A phenylalanine sits between a leucine and a glutamate in a short helix near the start of ImpF, a type VI secretion system protein from Burkholderiales. ImpF is the target here, and the binder is a 92-residue miniprotein. Every structure and binding effect below is inferred by computation rather than observed.

Target sequence: MATLLPHAIAPLFERLCADADAPVDSAALDERGLQASIGRELARLLNSRSRLDFEAFERRELTVLDYGLPDFSALSTRSGEDLERLRRAVQRAIARYEPRLQHPRIRIEPAAGTARARIRIEAAISLGLTLRPVQFEIAADPHVLPAEEVS

Starting binder: GISEDIFEMILLFLRKQNFMEDGLSENEAIKKVRKDRKKPSNKELAKELAKKQKKNGKKTSDFSKMSREEILELLAKYYGDEAIKYHYSYLQ

In silico complex, binder last:
Amino acid sequence: MATLLPHAIAPLFERLCADADAPVDSAALDERGLQASIGRELARLLNSRSRLDFEAFERRELTVLDYGLPDFSALSTRSGEDLERLRRAVQRAIARYEPRLQHPRIRIEPAAGTARARIRIEAAISLGLTLRPVQFEIAADPHVLPAEEVS
Amino acid sequence: GISEDIFEMILLFLRKQNFMEDGLSENEAIKKVRKDRKKPSNKELAKELAKKQKKNGKKTSDFSKMSREEILELLAKYYGDEAIKYHYSYLQ
Repeated sequence: MATLLPHAIAPLFERLCADADAPVDSAALDERGLQASIGRELARLLNSRSRLDFEAFERRELTVLDYGLPDFSALSTRSGEDLERLRRAVQRAIARYEPRLQHPRIRIEPAAGTARARIRIEAAISLGLTLRPVQFEIAADPHVLPAEEVS
Repeated sequence: GISEDIFEMILLFLRKQNFMEDGLSENEAIKKVRKDRKKPSNKELAKELAKKQKKNGKKTSDFSKMSREEILELLAKYYGDEAIKYHYSYLQ
């Protein structure tokens, strides 16, 4: 039986980082809120840099210490081999660090006229008792990283 | 190194846990963390690491000589997988 008002639980760190005056009980997310939350977390993940290189990232059990993608600034977005290496890393990062996405399928496309990689993610999310298809498009810039002192 | 975003998440999680140990409910602790985002000192971090080792029944290491980065790395090791678990799987 499907609910009339499906919802999901907001991630703890979003609740910890919200404005001091925001309601704590706003932890419940509707479909649009859930998609927005996942999109923000994907953008953060894919624009953070793991401490592991590609080889280690593919072979080791990933922990919170390894959060992000391996540095891909030396990879060419015009190389199919390099794009496949990046795609596998993205797949593994999502599987470990964004488990709300089910059955993620990843495509890496070079953006025309830029060095940035466009990461297209197709997956499903659970909302109540149903699975909903979703897709995201995240720009990952190999040369722009979050600032070291970002609050 | 370790992503600064992940270090912030771990530190906020630890602060929430400390407020709850002081008697606050989880909702009260979350509100307090939101209002006070001050970064903890190395001394405060070392106390958390020592507390974790004591609860696990292990001999306390000497944390007074460790750099801030070394302390944060050990805290991420002890709390990091728990923080990921709380982030997605055990939210109210």

Each round mutates the incumbent, the best binder so far, which is initially the starting sequence. Mutations always refer to binder residues.

## Round 1

Does the p.Gly1Tyr + p.Asp5Gln variant gain or lose predicted affinity relative to the incumbent?

Result: It is predicted to lose affinity and is dropped. In the incumbent, Gly1 only grazes the target, while Asp5 in the first helix rests against target Arg44. The variant cannot be placed reliably on the target, so its contacts and the cause of the decline are uncertain.

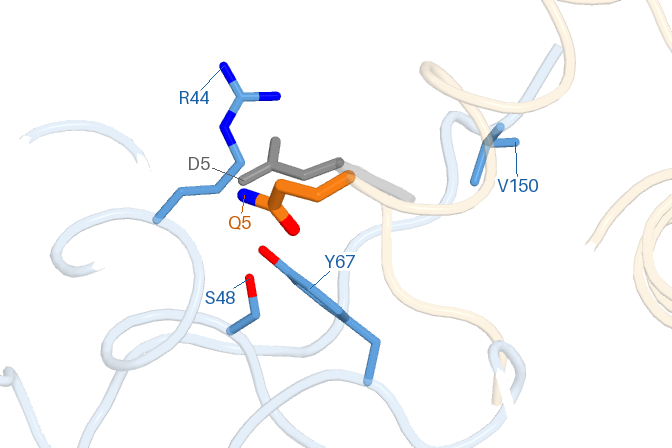
Close-up of p.Asp5Gln with target Arg44 and Tyr67, showing the old side chain in gray, the new one in orange and target residues in blue. Here and below, any dashes link polar atoms that lie close in one sampled model; the text follows the consensus of the predictions, so the two can differ.

## Round 2

With p.Glu73Arg + p.Gln92Glu, would the modelled binder hold the target more firmly?

Result: No, about as firmly as before, so the incumbent stays. Glu73, in the fourth helix, forms a salt bridge with target Arg51. Arginine puts a like charge there instead but reaches target Val150. Position 92 makes no lasting contact either way. The level outcome suggests that this salt bridge is dispensable or its loss is offset.

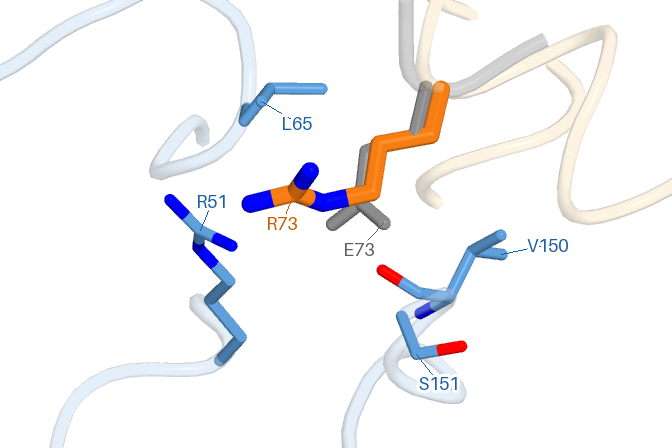
Close-up of p.Glu73Arg with target Arg51, Leu65 and Val150.

## Round 3

Should we expect p.Arg34Lys + p.Leu91Glu to boost binding?

Result: No, expect a decline, and the pair is discarded. From the second helix, Arg34 hydrogen-bonds to the target backbone at Arg15, Asp19 and Ala22, whereas Leu91 merely brushes target Ile9. Lysine keeps the charge but lacks arginine's broad fan of hydrogen-bond donors. That may matter, although the variant's placement is too uncertain to confirm it.

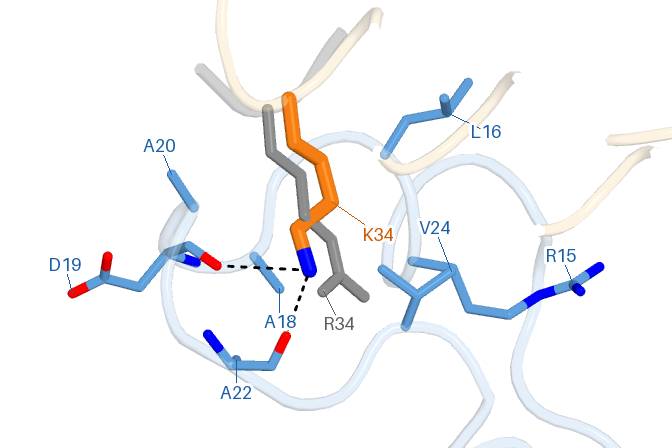
Close-up of p.Arg34Lys with target Arg15, Asp19 and Ala22.

## Round 4

Does p.Asp5Tyr + p.Lys16Phe strengthen the binder's predicted hold?

Result: Yes, predicted binding strengthens, and this variant becomes the incumbent. Tyr5 keeps aspartate's contact with target Arg44, adds one with target Tyr67 and hydrogen-bonds to target Glu41. Phe16, also in the first helix, meets target Leu12 and Leu16 as lysine did, but a nonpolar ring plausibly suits those leucines better. Either mutation could be responsible.

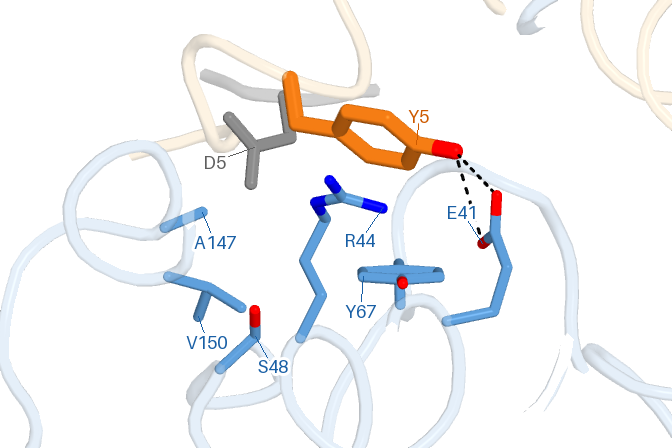
Close-up of p.Asp5Tyr with target Glu41, Arg44 and Tyr67.

## Round 5

Could p.Ile71Leu + p.Lys77Glu raise the computed affinity?

Result: No, it likely stays level, and neither mutation is kept. Both lie in the fourth helix. Position 71 has no regular target partner, and position 77 leans on target Leu65 whichever charge it carries. That contact probably uses the side chain's carbon stem, which lysine and glutamate both have.

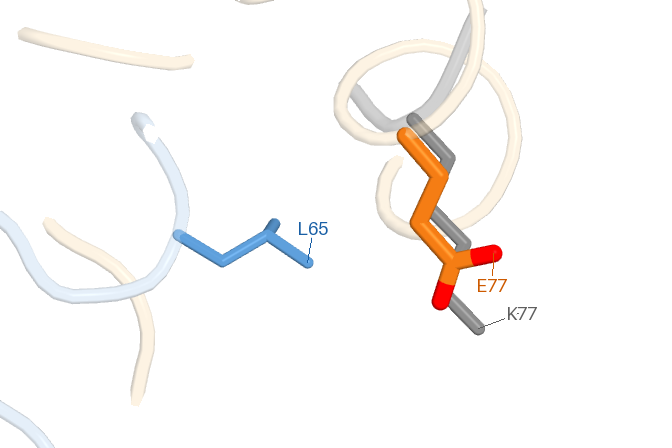
Close-up of p.Lys77Glu with target Leu65.

## Round 6

Is predicted affinity gained or lost with p.Phe16Val + p.Asp81Gln?

Result: It is predicted to fall sharply, and the incumbent stands. The smaller Val16 still touches target Leu16 but no longer reaches target Leu12. In the fourth helix, Gln81 replaces aspartate's salt bridge to target Arg96 with an uncharged hydrogen bond. Poorer nonpolar coverage and weaker charge pairing may both contribute.

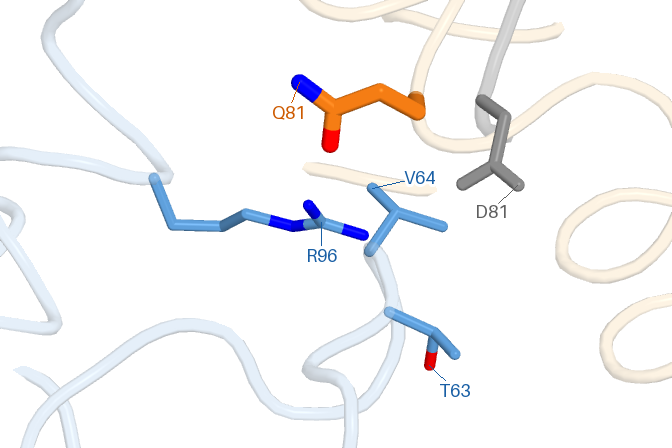
Close-up of p.Asp81Gln with target Thr63, Val64 and Arg96.

## Round 7

Had the binder carried p.Tyr5Glu + p.Ile6Met, would its modelled grip be firmer?

Result: No, the modelled grip is looser, so the pair is set aside. Glu5 gains a salt bridge with target Arg44 but gives up tyrosine's contacts with target Glu41 and Tyr67. Met6 meets target Val64 and Tyr67 just as isoleucine does. A charge pair seems a poor trade for the ring, though methionine may share the blame.

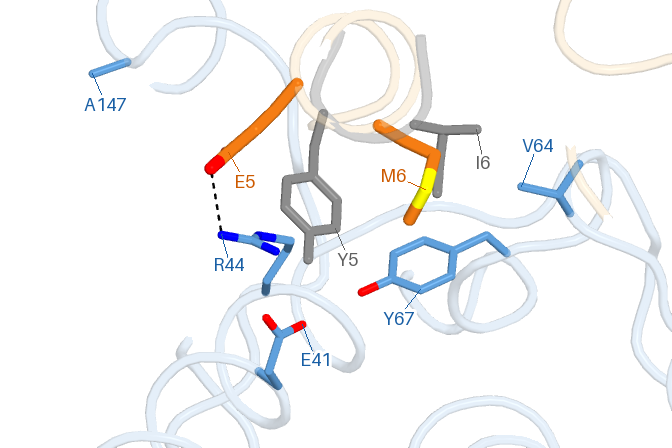
Close-up of p.Tyr5Glu + p.Ile6Met with target Glu41, Arg44, Val64 and Tyr67.

## Round 8

Is a boost in binding to be expected from p.Phe16Tyr + p.His87Tyr?

Result: No, a decline is expected, and the incumbent remains. Tyr16 keeps both target leucines but brings a polar hydroxyl to a greasy patch. In the fourth helix, Tyr87 gains a hydrogen bond to target Glu41 and loses histidine's bond to the backbone of target Phe13. That backbone bond may be the more valuable one.

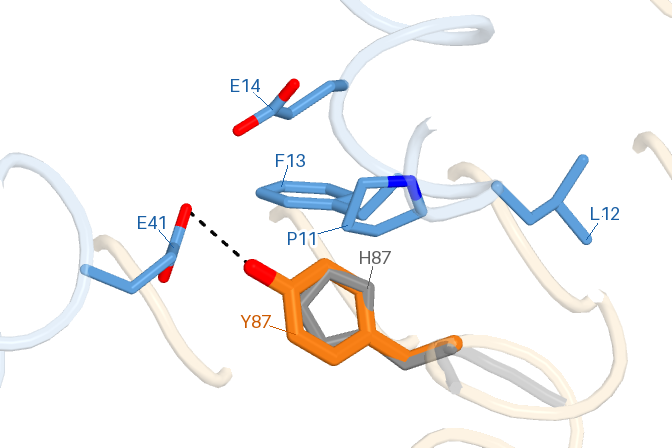
Close-up of p.His87Tyr with target Pro11, Leu12, Phe13 and Glu41.

## Round 9

Does p.Ile84Leu + p.His87Asn tighten predicted binding?

Result: Yes, predicted binding tightens, and both mutations are carried forward. Asn87 keeps histidine's hydrogen bond to the backbone of target Phe13 and adds one to that of target Leu12, a role that suits a compact amide. Leu84 stays against target Tyr97 but leaves target Val64, whose backbone now bonds to binder Asp81. The two mutations' contributions cannot be separated.

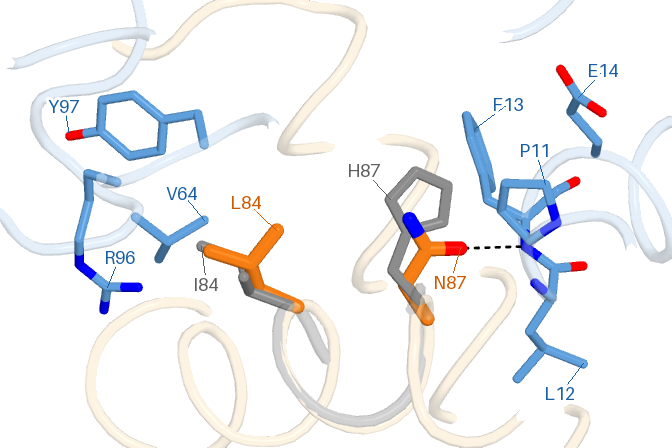
Close-up of p.Ile84Leu + p.His87Asn with target Leu12, Phe13, Val64 and Tyr97.

## Round 10

Could p.Arg37Phe + p.Tyr88His improve the computed affinity?

Result: No, it likely reduces computed affinity, and the variant is dropped. Arg37, in a binder loop, hydrogen-bonds to the target backbone at Leu16, Cys17 and Ala18. Phenylalanine has no side-chain donors and loses touch. Tyr88, in the fourth helix, covers target Pro11, Pro99 and Arg100, while the smaller histidine retains only Pro99.

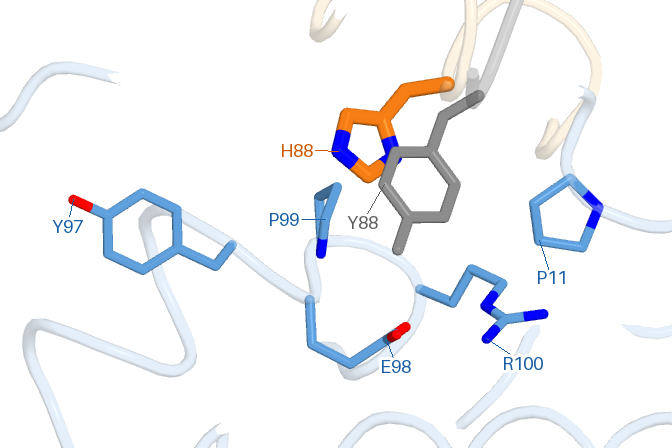
Close-up of p.Tyr88His with target Pro11, Pro99 and Arg100.

## Round 11

Does the p.Phe16Lys + p.Asp81Gly variant gain or lose affinity in the prediction?

Result: It loses predicted affinity, leaving the incumbent in place. Lys16 still meets target Leu12 and Leu16 but returns a charge to their nonpolar surface. Gly81 forfeits both the salt bridge with target Arg96 and the hydrogen bond to target Val64. Glycine also tends to destabilize helices.

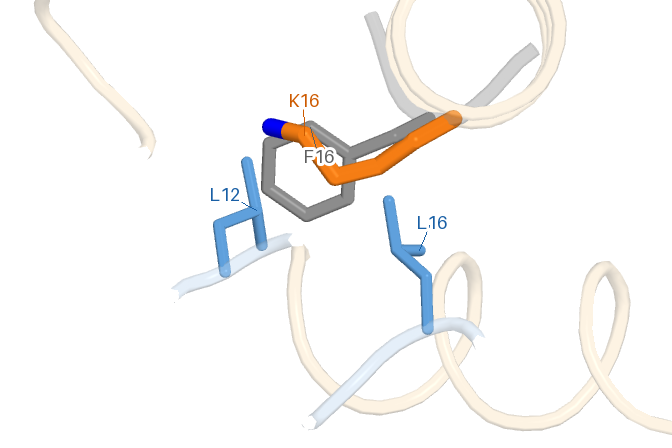
Close-up of p.Phe16Lys with target Leu12 and Leu16.

## Round 12

Would p.Lys52Tyr + p.Lys85Asp make the modelled binder hold on more firmly?

Result: Yes, the modelled hold is firmer, and this is the new incumbent. Lys85, in the fourth helix, has no steady partner, whereas Asp85 forms a salt bridge with target Arg96. Position 52, in the third helix, makes no lasting target contact before or after. The charge reversal is the likelier cause, although it is not tested alone.

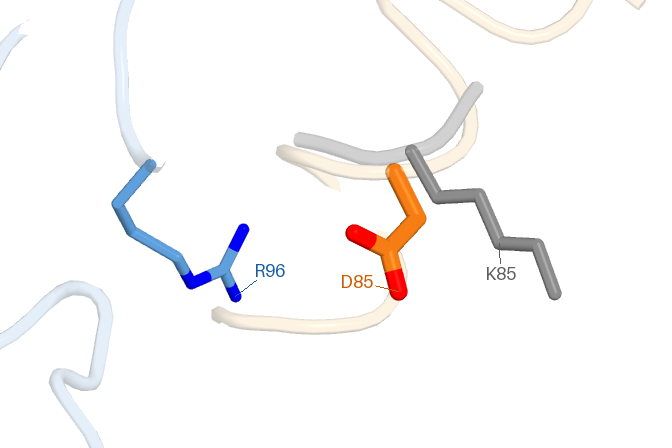
Close-up of p.Lys85Asp with target Arg96.

## Round 13

Should we expect stronger binding from p.Phe16Tyr + p.Arg34Tyr?

Result: No, expect weaker binding, and the pair is not kept. Tyr16 again preserves the contacts of phenylalanine. Tyr34 hydrogen-bonds to the target backbone at Asp19 and Ala20 but loses arginine's links to target Arg15 and Ala22. A lone hydroxyl probably cannot span this stretch as a guanidinium group does.

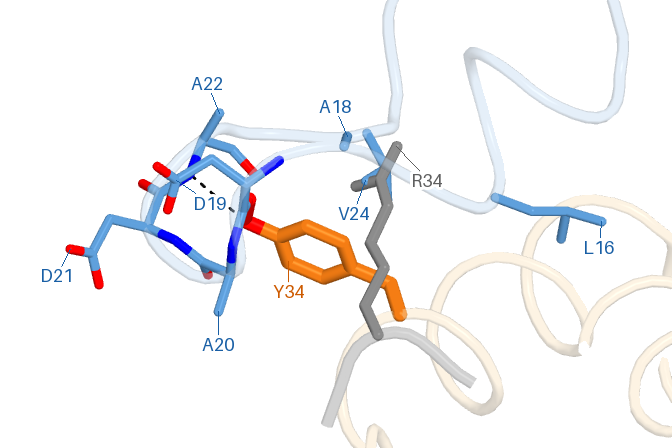
Close-up of p.Arg34Tyr with target Ala18, Asp19, Ala20 and Ala22.

## Round 14

Does p.Arg34Val + p.Asn87Tyr strengthen the predicted interaction?

Result: No, it is predicted to be much weaker, and the incumbent stands. Val34 touches target Leu16 and Ala20 but offers none of arginine's hydrogen bonds. Tyr87 lies against target Pro11, Leu12 and Phe13 yet loses asparagine's bonds to the backbone there. Removing two polar anchors at once may explain the size of the drop.

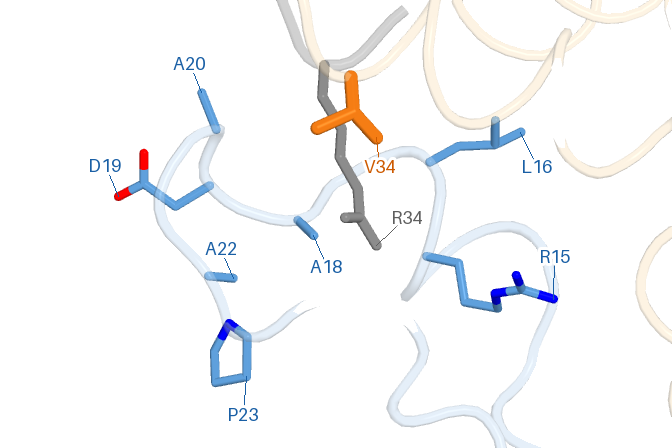
Close-up of p.Arg34Val with target Arg15, Leu16, Asp19, Ala20 and Ala22.

## Round 15

Could p.Asp85Asn + p.Tyr88Asn boost the computed affinity?

Result: No, computed affinity likely falls, so both are discarded. Neutral Asn85 only skims target Arg96, where aspartate makes a salt bridge. Asn88 keeps target Pro99 but loses tyrosine's contacts with target Pro11 and Arg100, along with its hydrogen bond to target Glu98. The missing charge and the missing ring are both plausible causes.

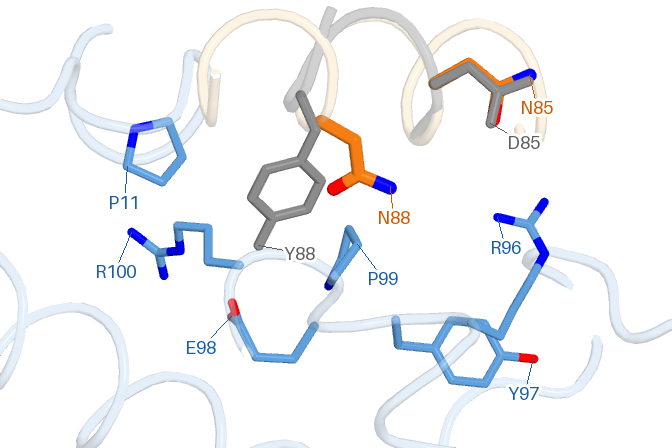
Close-up of p.Asp85Asn + p.Tyr88Asn with target Pro11, Arg96, Glu98, Pro99 and Arg100.

## Round 16

Does predicted affinity rise or fall with p.Arg34Met + p.Arg37Ser?

Result: Predicted affinity falls, and the incumbent is retained. Met34 lies along target Leu16, Ala18 and Ala20 without hydrogen-bonding, and the short Ser37 makes no sustained contact. The target backbone loses its bonds to both arginines, and nonpolar contact apparently does not compensate.

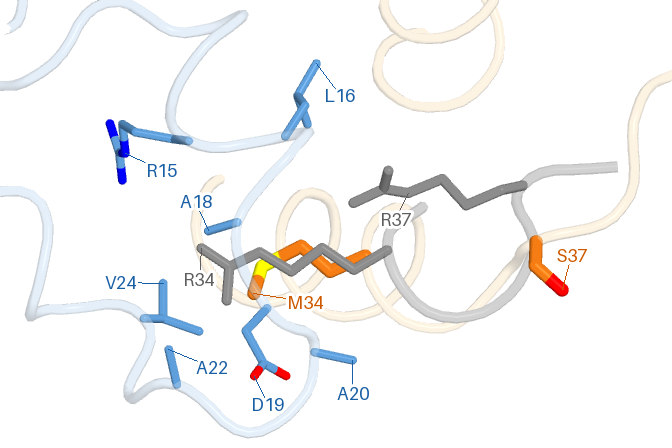
Close-up of p.Arg34Met + p.Arg37Ser with target Arg15, Leu16, Ala18 and Ala20.

## Round 17

Given p.Glu8Leu + p.Leu12Tyr, would the modelled binder grip more firmly?

Result: Yes, the modelled grip is firmer, and the variant takes over as incumbent. In the first helix, Glu8 has no consistent partner, but Leu8 settles against target Phe13. Binder Tyr12 keeps leucine's contact with target Leu16 and extends to target Phe13 and Cys17. Together they probably bury more of this hydrophobic surface.

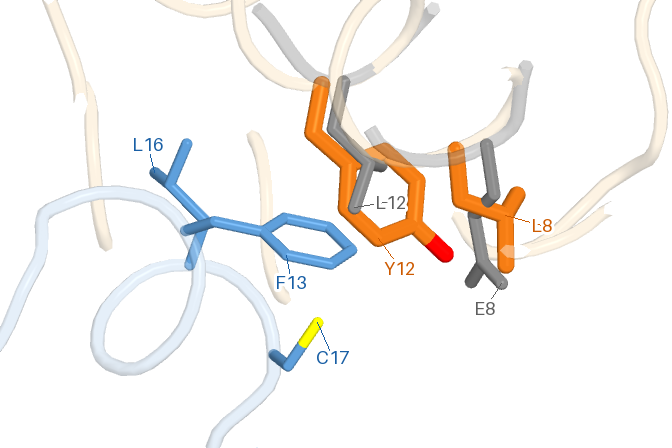
Close-up of p.Glu8Leu + p.Leu12Tyr with target Phe13, Leu16 and Cys17.

## Round 18

Can we expect p.Ile6Trp + p.Leu84Tyr to boost binding?

Result: No, expect a decline, and the pair is dropped. Trp6 meets the same target residues as isoleucine, Val64 and Tyr67. Tyr84 keeps leucine's contacts with target Arg96 and Tyr97 and adds a hydrogen bond to the Arg96 backbone. However, binder Asp85 loses its salt bridge and binder Leu8 leaves target Phe13, so the bulkier rings may displace their neighbors.

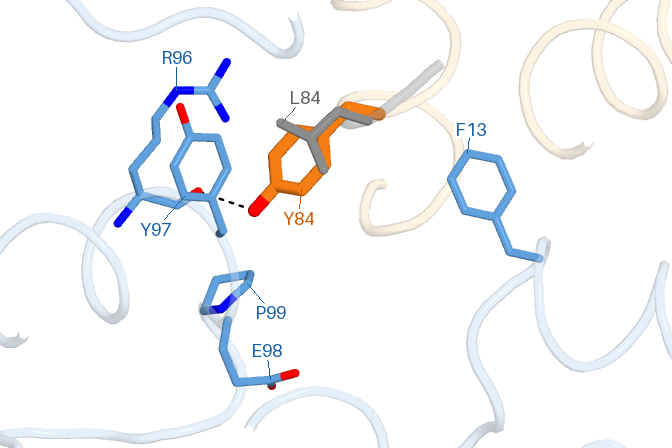
Close-up of p.Leu84Tyr with target Phe13, Arg96 and Tyr97.

## What the target favors

The best design overall comes from round 17. It has a confidently modelled interface and is predicted to bind far better than the start. It carries p.Asp5Tyr + p.Glu8Leu + p.Leu12Tyr + p.Lys16Phe + p.Lys52Tyr + p.Ile84Leu + p.Lys85Asp + p.His87Asn.

Final binder: GISEYIFLMILYFLRFQNFMEDGLSENEAIKKVRKDRKKPSNKELAKELAKYQKKNGKKTSDFSKMSREEILELLAKYYGDEALDYNYSYLQ

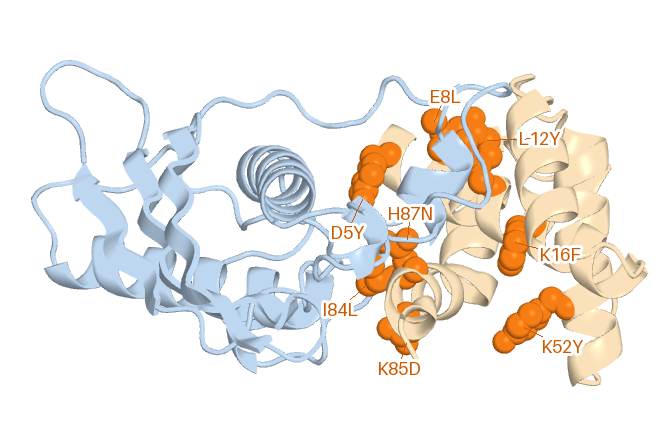
The final complex, with the target in pale blue, the binder in pale orange and side chains that differ from the start as orange spheres.

Because mutations come in pairs, preferences at single positions are inferences. The predictions favor covering target Leu12, Phe13 and Leu16 with hydrophobic and aromatic side chains: binder Leu8, Met9, Tyr12 and Phe16. Nearby, binder Tyr5 bridges target Glu41, Arg44 and Tyr67, and binder Ile6 meets target Val64.

For the target's exposed backbone, they favor hydrogen-bonding side chains: binder Arg34 and Arg37 along target Arg15 to Ala22, and compact binder Asn87 at target Leu12 and Phe13. Around target Arg96 they favor aspartates at binder positions 81 and 85, with leucine at 84 and a tyrosine at 88 spanning target Pro11, Pro99 and Arg100.

The predictions argue against replacing either arginine, neutralizing either aspartate, shrinking the rings at binder positions 5, 16 and 88, adding polarity at 16, or placing bulkier rings at 6, 84 and 87.